Residue replacements in a minibinder against a bacterial DUF1826 domain-containing protein

The target was a bacterial DUF1826 domain-containing protein, or possibly one domain of it, with the sequence: MPTDVTSFHVDSAPVEVDTWLCTYLGACSEGLANEDALLKVAITEIRAQLLMEYGGADDEGFAEFLHEHSYDSHYAPRPGAQPYAFGRFALWRIATRWPGSPVPPCVHRAPVNRPGEPRLLLIS

The starting minibinder had the sequence: NIFNFEPLEVIVTTPGEDGENVTRRYTVNKDDEELIALLDRLDEVREKLRAGYTDEALEELLEVAEEIIEELQSQ

Co-folded model of the target and the binder:
């Protein structure tokens, strides 16, 4: 199961951290509404494949394995989902997953780089 | 102004020698006065492009972006 930045994912932090993004050159990142985002490790077929990779029982050790490989922070769009683009030149606030957050984290992905296409973005 | 958020990072993707993309992440040093001036220009161009695409604003974007990349790579 891919866990790179081109897979829909959430970012995690130990405390509240605002992440801001603006794309100037290259393809824009995309977001996915939380109600359209299916946690990949909760999908029966995917979980079974990961359990085989782990080689043990579906227990606390498996939960730790999923977390350490970042498998528990990646999402698939449900059928019919419409990802939205982080519009170019606009400033986008990306909510992170942190203990005590009053808001859901932003599910997002980086674009796949086209060969030869430069990319420039600012993140704070 | 976008560059007032700290820490500020710039992510740059350029083609490598073999055609594979190379992505680098640079932390902005606020003591680099030349870089800060370029980021100010970038923000001004951003506002122009949000108000409407013009050939002048797009050309300025490409010029400023190139200068920013050169400044970052010279560190």
């Amino acid at each position: 199961m891919p866990t790179d930045v081109t897979s829909f994912h959430v970012d995690s932090a130990p405390v509240e951290v605002d992440t801001w993004l603006c794309t100037y050159l290259g393809a824009c990142s995309e977001g996915l509404a939380n109600e359209d985002a299916l946690l990949k490790v909760a999908i029966t077929e995917i979980r079974a494949q990961l359990l085989m990779e782990y080689g043990g029982a579906d227990d606390e050790g498996f939960a730790e394995f999923l977390h350490e490989h970042s498998y528990d922070s990646h999402y698939a769009p449900r059928p019919g989902a419409q990802p939205y683009a982080f519009g170019r030149f606009a400033l986008w606030r990306i909510a992170t997953r942190w203990p005590g957050s009053p808001v859901p984290p932003c599910v997002h992905r980086a674009p796949v780089n086209r060969p030869g296409e430069p990319r420039l973005l600012l993140i704070s | 102004n976008i560059f007032n958020f700290e820490p500020l990072e710039v992510i740059v993707t350029t083609p490598g020698e073999d055609g594979e993309n190379v992505t680098r992440r640079y932390t902005v040093n606020k003591d680099d006065e030349e870089l800060i001036a370029l980021l100010d220009r970038l923000d001004e161009v951003r506002e122009k492009l949000r108000a409407g695409y013009t050939d002048e604003a797009l050309e300025e974007l490409l010029e400023v972006a190139e200068e920013i990349i050169e400044e970052l790579q010279s560190q």

All structures and binding effects described here were predicted by computation, and none was measured.

The first variant combined T13S and L61I and ranked worse than the starting design. In the binder's first strand, Ser13 kept the backbone hydrogen bond and packing that threonine had made with target Arg119. In the second helix, Leu61 had rested against target Tyr24, Leu25 and Phe89, whereas isoleucine reached only Phe89. Its branching near the backbone may have fitted this hydrophobic patch less well, although neither replacement was tested alone.

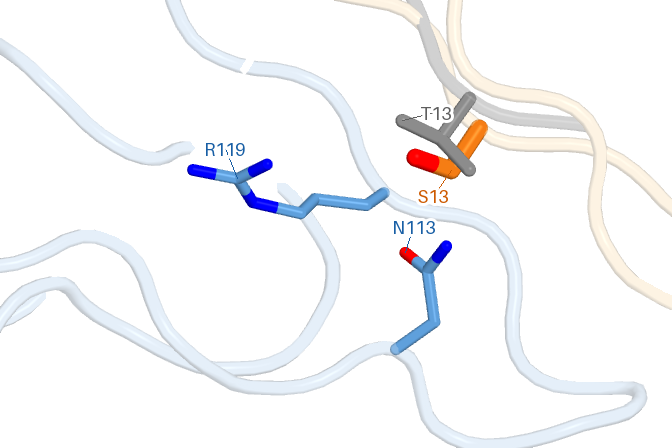
T13S near target Asn113 and Arg119, with the old side chain in gray, the new one in orange and target residues in blue. Throughout, dashed lines are the polar contacts of just the one model drawn; some don't hold up in repeat predictions, and the text doesn't count them.

With V10T, R50M and L61Y, predicted affinity fell sharply. Binder Val10 had contacted target Leu122, and binder Arg50 had lain against target Phe89 and Ala90. The variant could not be placed reliably, so its contacts were unknown. A hydroxyl beside target Leu122, or a bulky ring in the space that binder Leu61 had filled, may have been poorly accommodated.

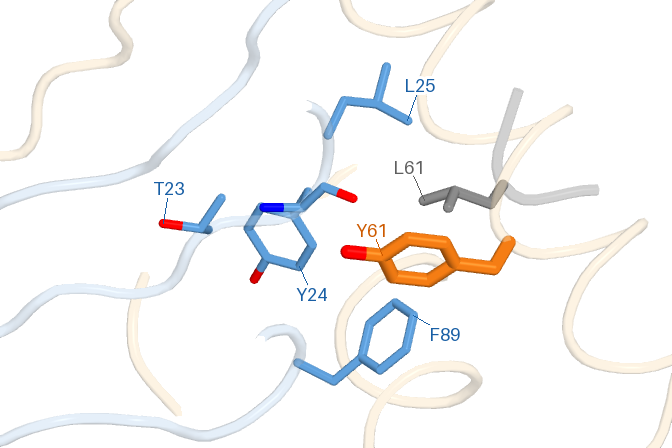
L61Y with target Thr23, Tyr24, Leu25 and Phe89.

The pair L42V and L61I gave a far poorer predicted binder, with no dependable model of the complex. Leu42, in the binder's first helix, had bridged target Tyr24 and Leu122. Valine is shorter, and both new residues are β-branched and favor helices less than leucine does, so the helical face covering target Tyr24 may have been disturbed.

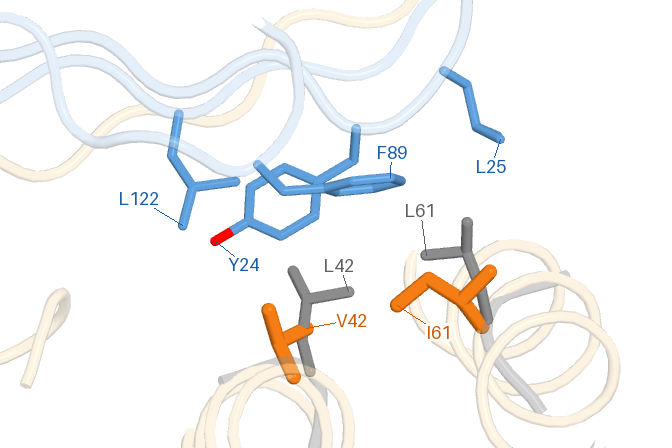
L61I and L42V, superimposed on the earlier design's pose, with target Tyr24, Leu25, Phe89 and Leu122.

The variant carrying V10A and N21W ranked better and became the working design. Asn21, in the binder's second strand, had only grazed a target loop, whereas tryptophan lay against its Pro115, Gly116, Glu117 and Pro118. A broad indole suits proline rings and the exposed backbone at glycine, making this the likelier source of the gain, though it was not isolated. Binder positions 8, 10 and 42 lost their packing against target Leu122, but binder Leu39 gained it, and binder Thr23 formed a hydrogen bond to target Asn113.

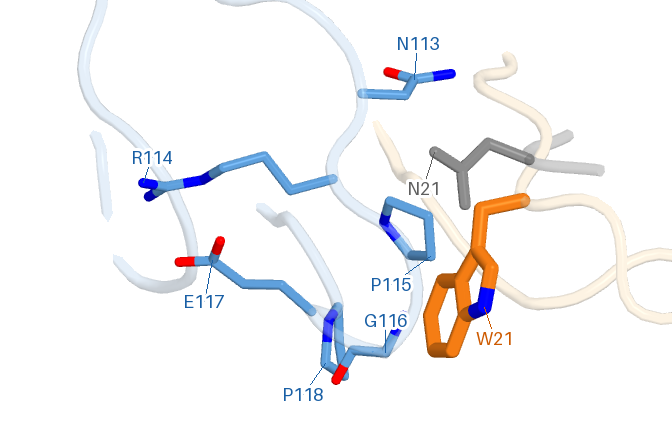
N21W with target Asn113, Arg114, Pro115, Gly116, Glu117 and Pro118.

The predicted effect of T23H with Y53W was negative. Binder His23 lacked threonine's hydrogen bond to target Asn113, while loop residue 53 met target Phe89 with either ring. Binder Trp21, Leu39 and Arg46 also lost contact with target Pro118, Leu122 and Tyr24, respectively. These losses may have outweighed new packing near the binder's N-terminus.

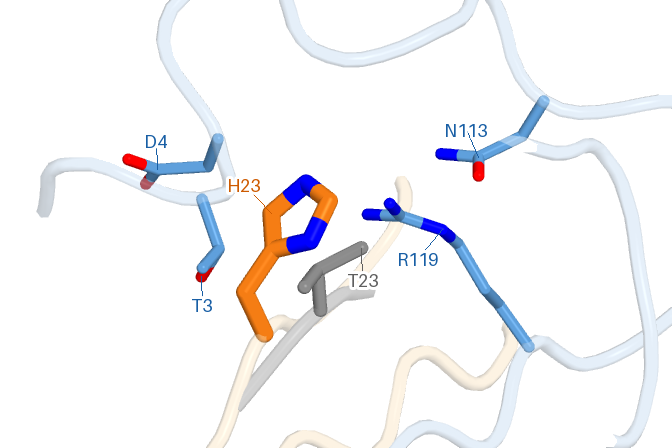
T23H with target Thr3, Asp4, Asn113 and Arg119.

A variant with E6Y, E9D and L42D was expected to be a much weaker binder. Binder residue 6 remained peripheral, and Asp9 preserved the backbone pairing with target Ile123. Binder Asp42 added a hydrogen bond to target Tyr24, but nearby Arg46 lost both its contact with that ring and its bond to the backbone of target Phe89. The cost of burying a carboxylate where leucine had been was a plausible cause.

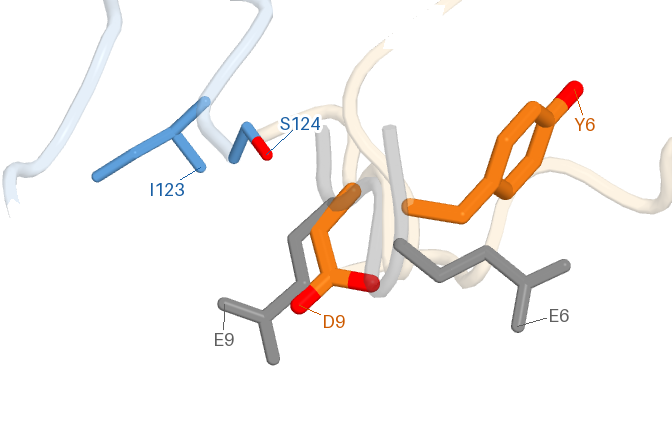
E9D and E6Y with target Ile123 and Ser124.

Introducing I2P, I11V and L49I left predicted affinity about the same, and the working design was retained. Binder Pro2 kept the contact with target Leu91, reached Trp20 and formed a backbone hydrogen bond to Ser124, while binder Pro7 lost its own bond to that serine. Binder Val11 still touched target Leu121 and Ile123, and binder Ile49 still touched target Phe89, suggesting that similar hydrophobic groups could serve at both sites.

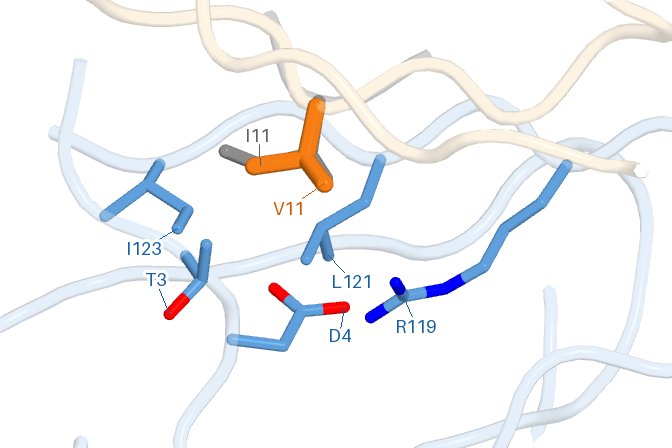
I11V with target Thr3, Asp4, Arg119, Leu121 and Ile123.

The combination of I11V, E20R and E67Q also ranked level with the working design and was not adopted. Valine reproduced isoleucine's backbone bond to target Leu121 and its packing against Leu121 and Ile123. Binder positions 20 and 67 made no lasting contact with the target before or after, which may explain why their charge seemed to matter little.

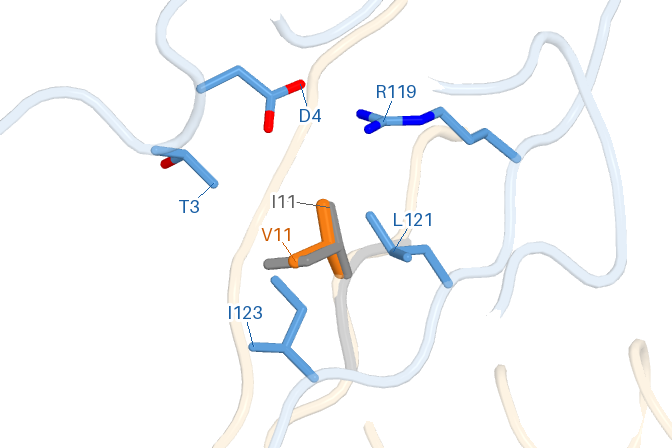
I11V shown beside target Thr3, Asp4, Arg119, Leu121 and Ile123.

Pairing L8A with I11V had a neutral predicted effect, and neither was kept. Binder Leu8 had only skimmed the target's C-terminal strand, whereas Ala8 paired with the backbone of its Ile123 and touched Ser124. Binder Val11 now packed only against target Leu121. Binder Phe5 gained contact with target Leu91 as binder Ile2 lost it, and the exchanges appeared to cancel.

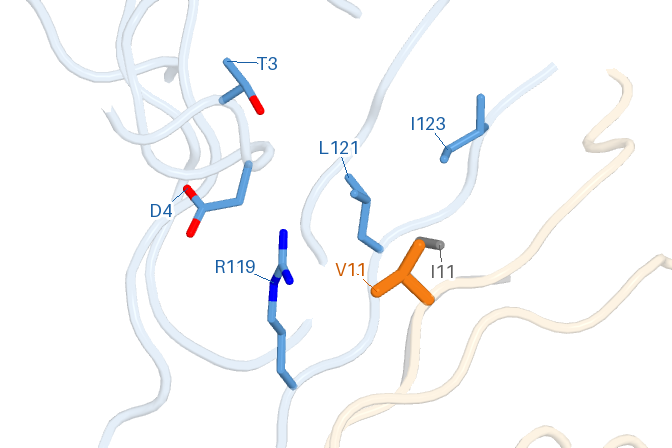
I11V among target Thr3, Asp4, Arg119, Leu121 and Ile123.

Predicted affinity fell with F3Y, T13A and A65V. Binder Phe3 had nestled among target Trp20, Leu21, Cys22, Leu91, Leu122 and Ser124, of which tyrosine retained only Leu122. Binder Ala13 kept the backbone bond to target Arg119 without packing against it, and binder residue 65 switched from target Leu25 to Leu120. Binder Trp21 also lost target Pro115 and Gly116, and the hydrogen bond to target Asn113 disappeared. The losses were too scattered to assign to one replacement.

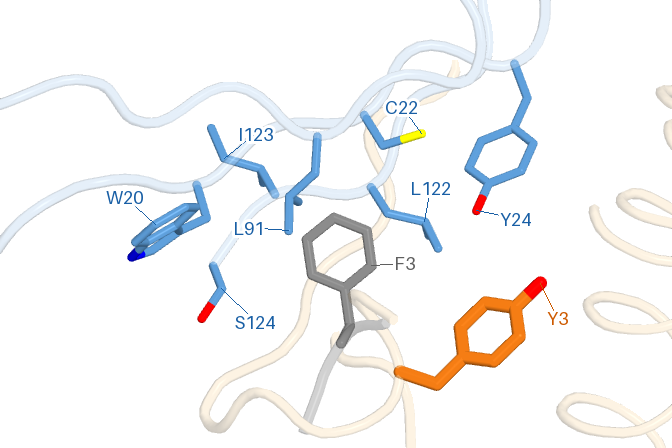
F3Y with target Trp20, Cys22, Tyr24, Leu91, Leu122, Ile123 and Ser124.

The variant with A10V and L61D ranked far worse and yielded no trustworthy binding geometry. Valine at binder position 10 had been compatible with the starting interface, so suspicion fell mainly on Asp61. It put a charge where leucine had covered target Leu25 and Phe89, whose side chains offer a carboxylate no polar partner.

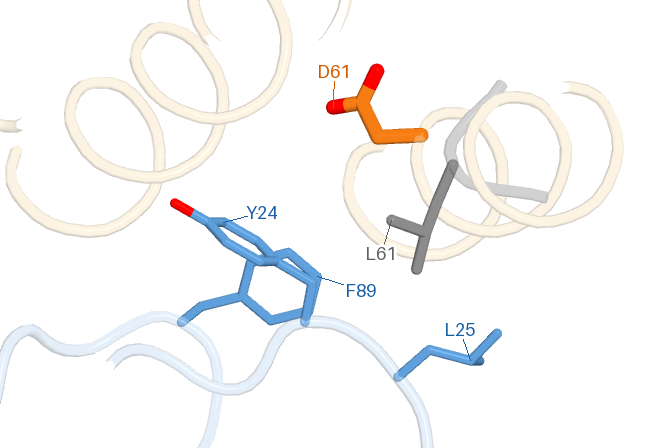
L61D with target Tyr24, Leu25 and Phe89.

Together, I11F, V22F and R46E had a strongly negative predicted effect, and the binder shifted on the target. Its Phe11 kept isoleucine's strand contacts, while Phe22 lost valine's faint contact with target Asn113. Binder Glu46 still touched target Phe89 but lacked arginine's hydrogen bond to that backbone and its reach to Tyr24. Binder Arg50 also disengaged from target Phe89 and Ala90. Either the charge reversal or the added aromatic bulk could have caused the displacement.

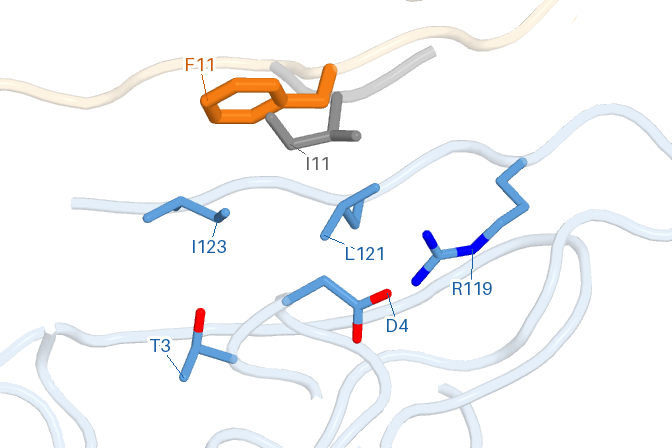
I11F with target Thr3, Asp4, Arg119, Leu121 and Ile123.

T13D with T23Y made a poorer predicted binder. Binder Asp13 kept threonine's contacts and added salt bridges to target Arg114 and Arg119, but binder Tyr23 gave up the hydrogen bond to target Asn113 and merely brushed Arg119. Hydrogen bonds made by binder Pro7 and Arg50 were also lost. Salt bridges exposed to water often contribute little, which may be why they did not compensate.

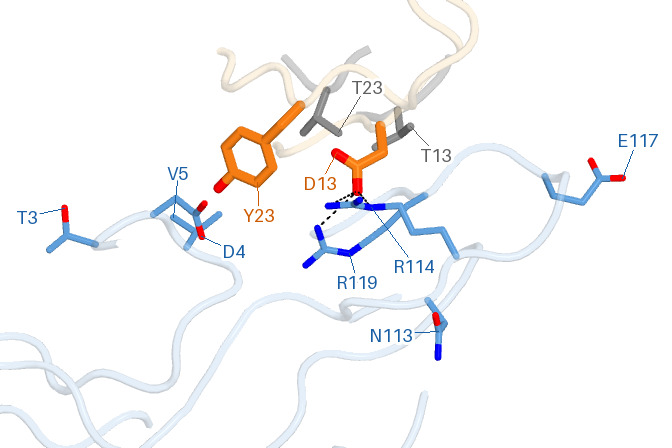
T13D and T23Y with target Thr3, Asp4, Val5, Asn113, Arg114, Glu117 and Arg119.

Predicted affinity dropped steeply for R24I, L39Q and A65R, and the modelled complex was too uncertain to interpret. Binder Arg24 had made no consistent contact, whereas Leu39 and Ala65 had met target Leu122 and Leu25, respectively. A polar amide and a long charged side chain were probably ill suited to these leucine surfaces.

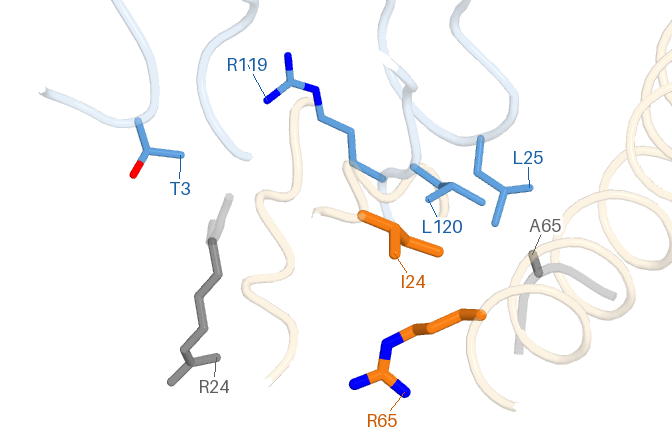
A65R and R24I, overlaid on the earlier design's pose, with target Thr3, Leu25, Arg119 and Leu120.

The variant bearing P7N, V12R and L49M was expected to be a far weaker binder, and its position on the target was unresolved. Previously, the backbone of binder Pro7 had bonded to target Ser124, Val12 had sat loosely beside target Arg119 and Leu120, and Leu49 had met target Phe89. Losing proline's rigidity or bringing two arginines together might have been responsible, but no contacts were available to check this.

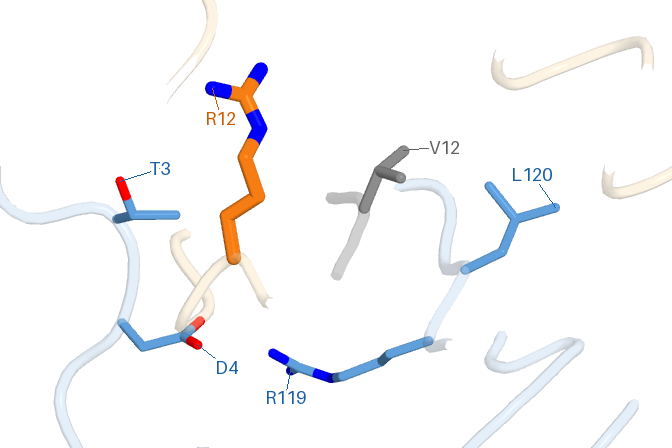
V12R, superimposed on the earlier design's pose, with target Thr3, Asp4, Arg119 and Leu120.

With F3I, E9I and V22G, predicted affinity rose, and all three joined the working design. Binder Ile9 kept glutamate's backbone bond to target Ile123 and added side-chain packing against it, as might be expected of a hydrophobic residue that favors strands. Binder Ile3 gave up phenylalanine's extensive contacts, and Gly22 remained marginal. Binder Ile2, Leu8 and Val45 gained contact with target Ile123, Leu122 and Phe89, respectively, while binder Arg50 left Phe89. Better packing along the paired strands may have explained the gain, but no replacement could be credited alone.

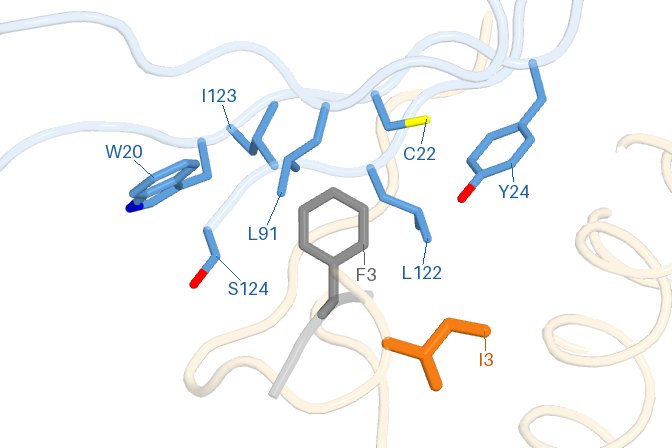
F3I with target Trp20, Cys22, Tyr24, Leu91, Leu122, Ile123 and Ser124.

Adding T14A, R50M and E66L left the ranking essentially unchanged, so they were not carried forward. None of these binder positions had been in stable contact with the target. Ala14 stayed clear, while Met50 reached target Phe89 and Leu66 reached target Pro118. These hydrophobic gains were apparently offset as binder Ile9, Leu39 and Val45 lost their packing.

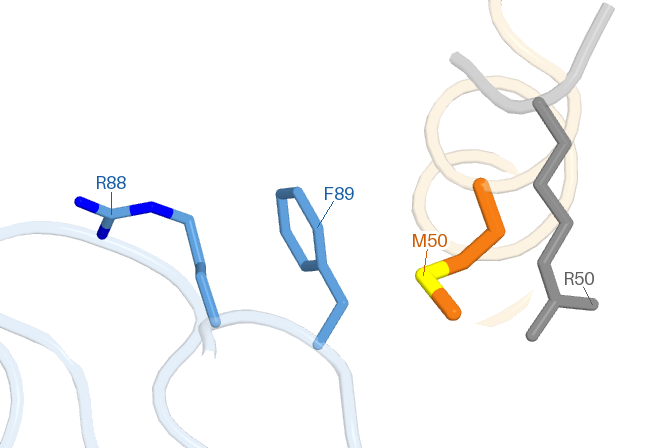
R50M with target Arg88 and Phe89.

The replacements V28L, L39V and L42M produced a much poorer predicted binder. Binder residue 28 lost its slight contact with target Leu122, which the shortened Val39 now scarcely reached, while Met42 stayed against target Tyr24. Binder Ile2 lost its packing with target Trp20 and Ile123, as did binder Ile9 with Ile123. Even these conservative changes may therefore have loosened the fit along the target strand.

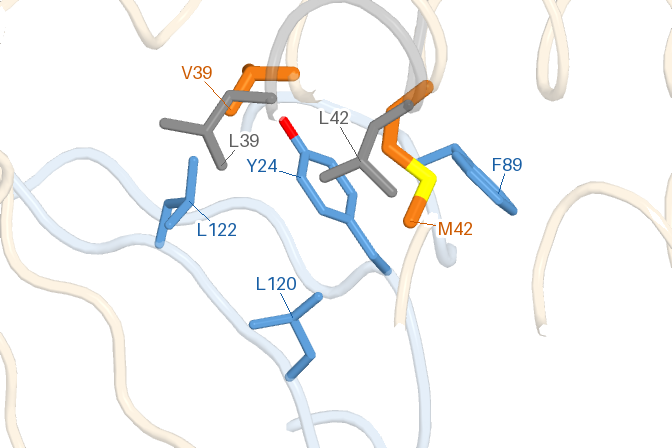
L42M and L39V with target Tyr24, Phe89, Leu120 and Leu122.

The best design overall carried F3I, E9I, V10A, N21W and V22G. It ranked better than the starting design, and its interface was predicted with confidence. Its sequence was: NIINFEPLIAIVTTPGEDGEWGTRRYTVNKDDEELIALLDRLDEVREKLRAGYTDEALEELLEVAEEIIEELQSQ

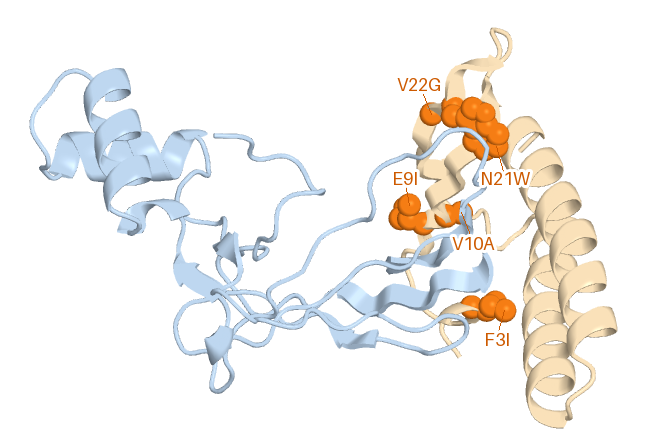
The whole final complex, with the target in pale blue, the binder in pale orange and side chains that differ from the start as orange spheres.

The predictions favored a binder that paired a strand with the target's C-terminal strand, with backbone hydrogen bonds from binder positions 9, 11 and 13 to target Ile123, Leu121 and Arg119. β-Branched side chains suited this strand: isoleucine at 9, isoleucine or valine at 11, and threonine at 13. At one end, binder Trp21 covered the target loop from Pro115 to Pro118. At the other, hydrophobic binder residues Ile2 and Phe5 covered the area around target Trp20, and the backbone of binder Pro7 bonded to target Ser124. An aromatic ring at binder position 3 was dispensable.

On the binder's helices, the predictions favored leucine at 39 against target Leu122, at 42 against target Tyr24, and at 61 against target Tyr24, Leu25 and Phe89. Binder Val45, Arg46 and Leu49 further enclosed target Phe89, and binder Ile68 met target Leu120. Every variant that replaced binder Leu39, Leu42 or Leu61 ranked worse, even when the substitute was hydrophobic. The predictions also argued against replacing binder Thr13 or Thr23, reversing the charge at 46, or placing arginine at 12 or 65. Because replacements always came in combination, these preferences remained inferences, but together they pointed to backbone pairing and closely fitted nonpolar side chains, with no new charge facing the target's hydrophobic surfaces.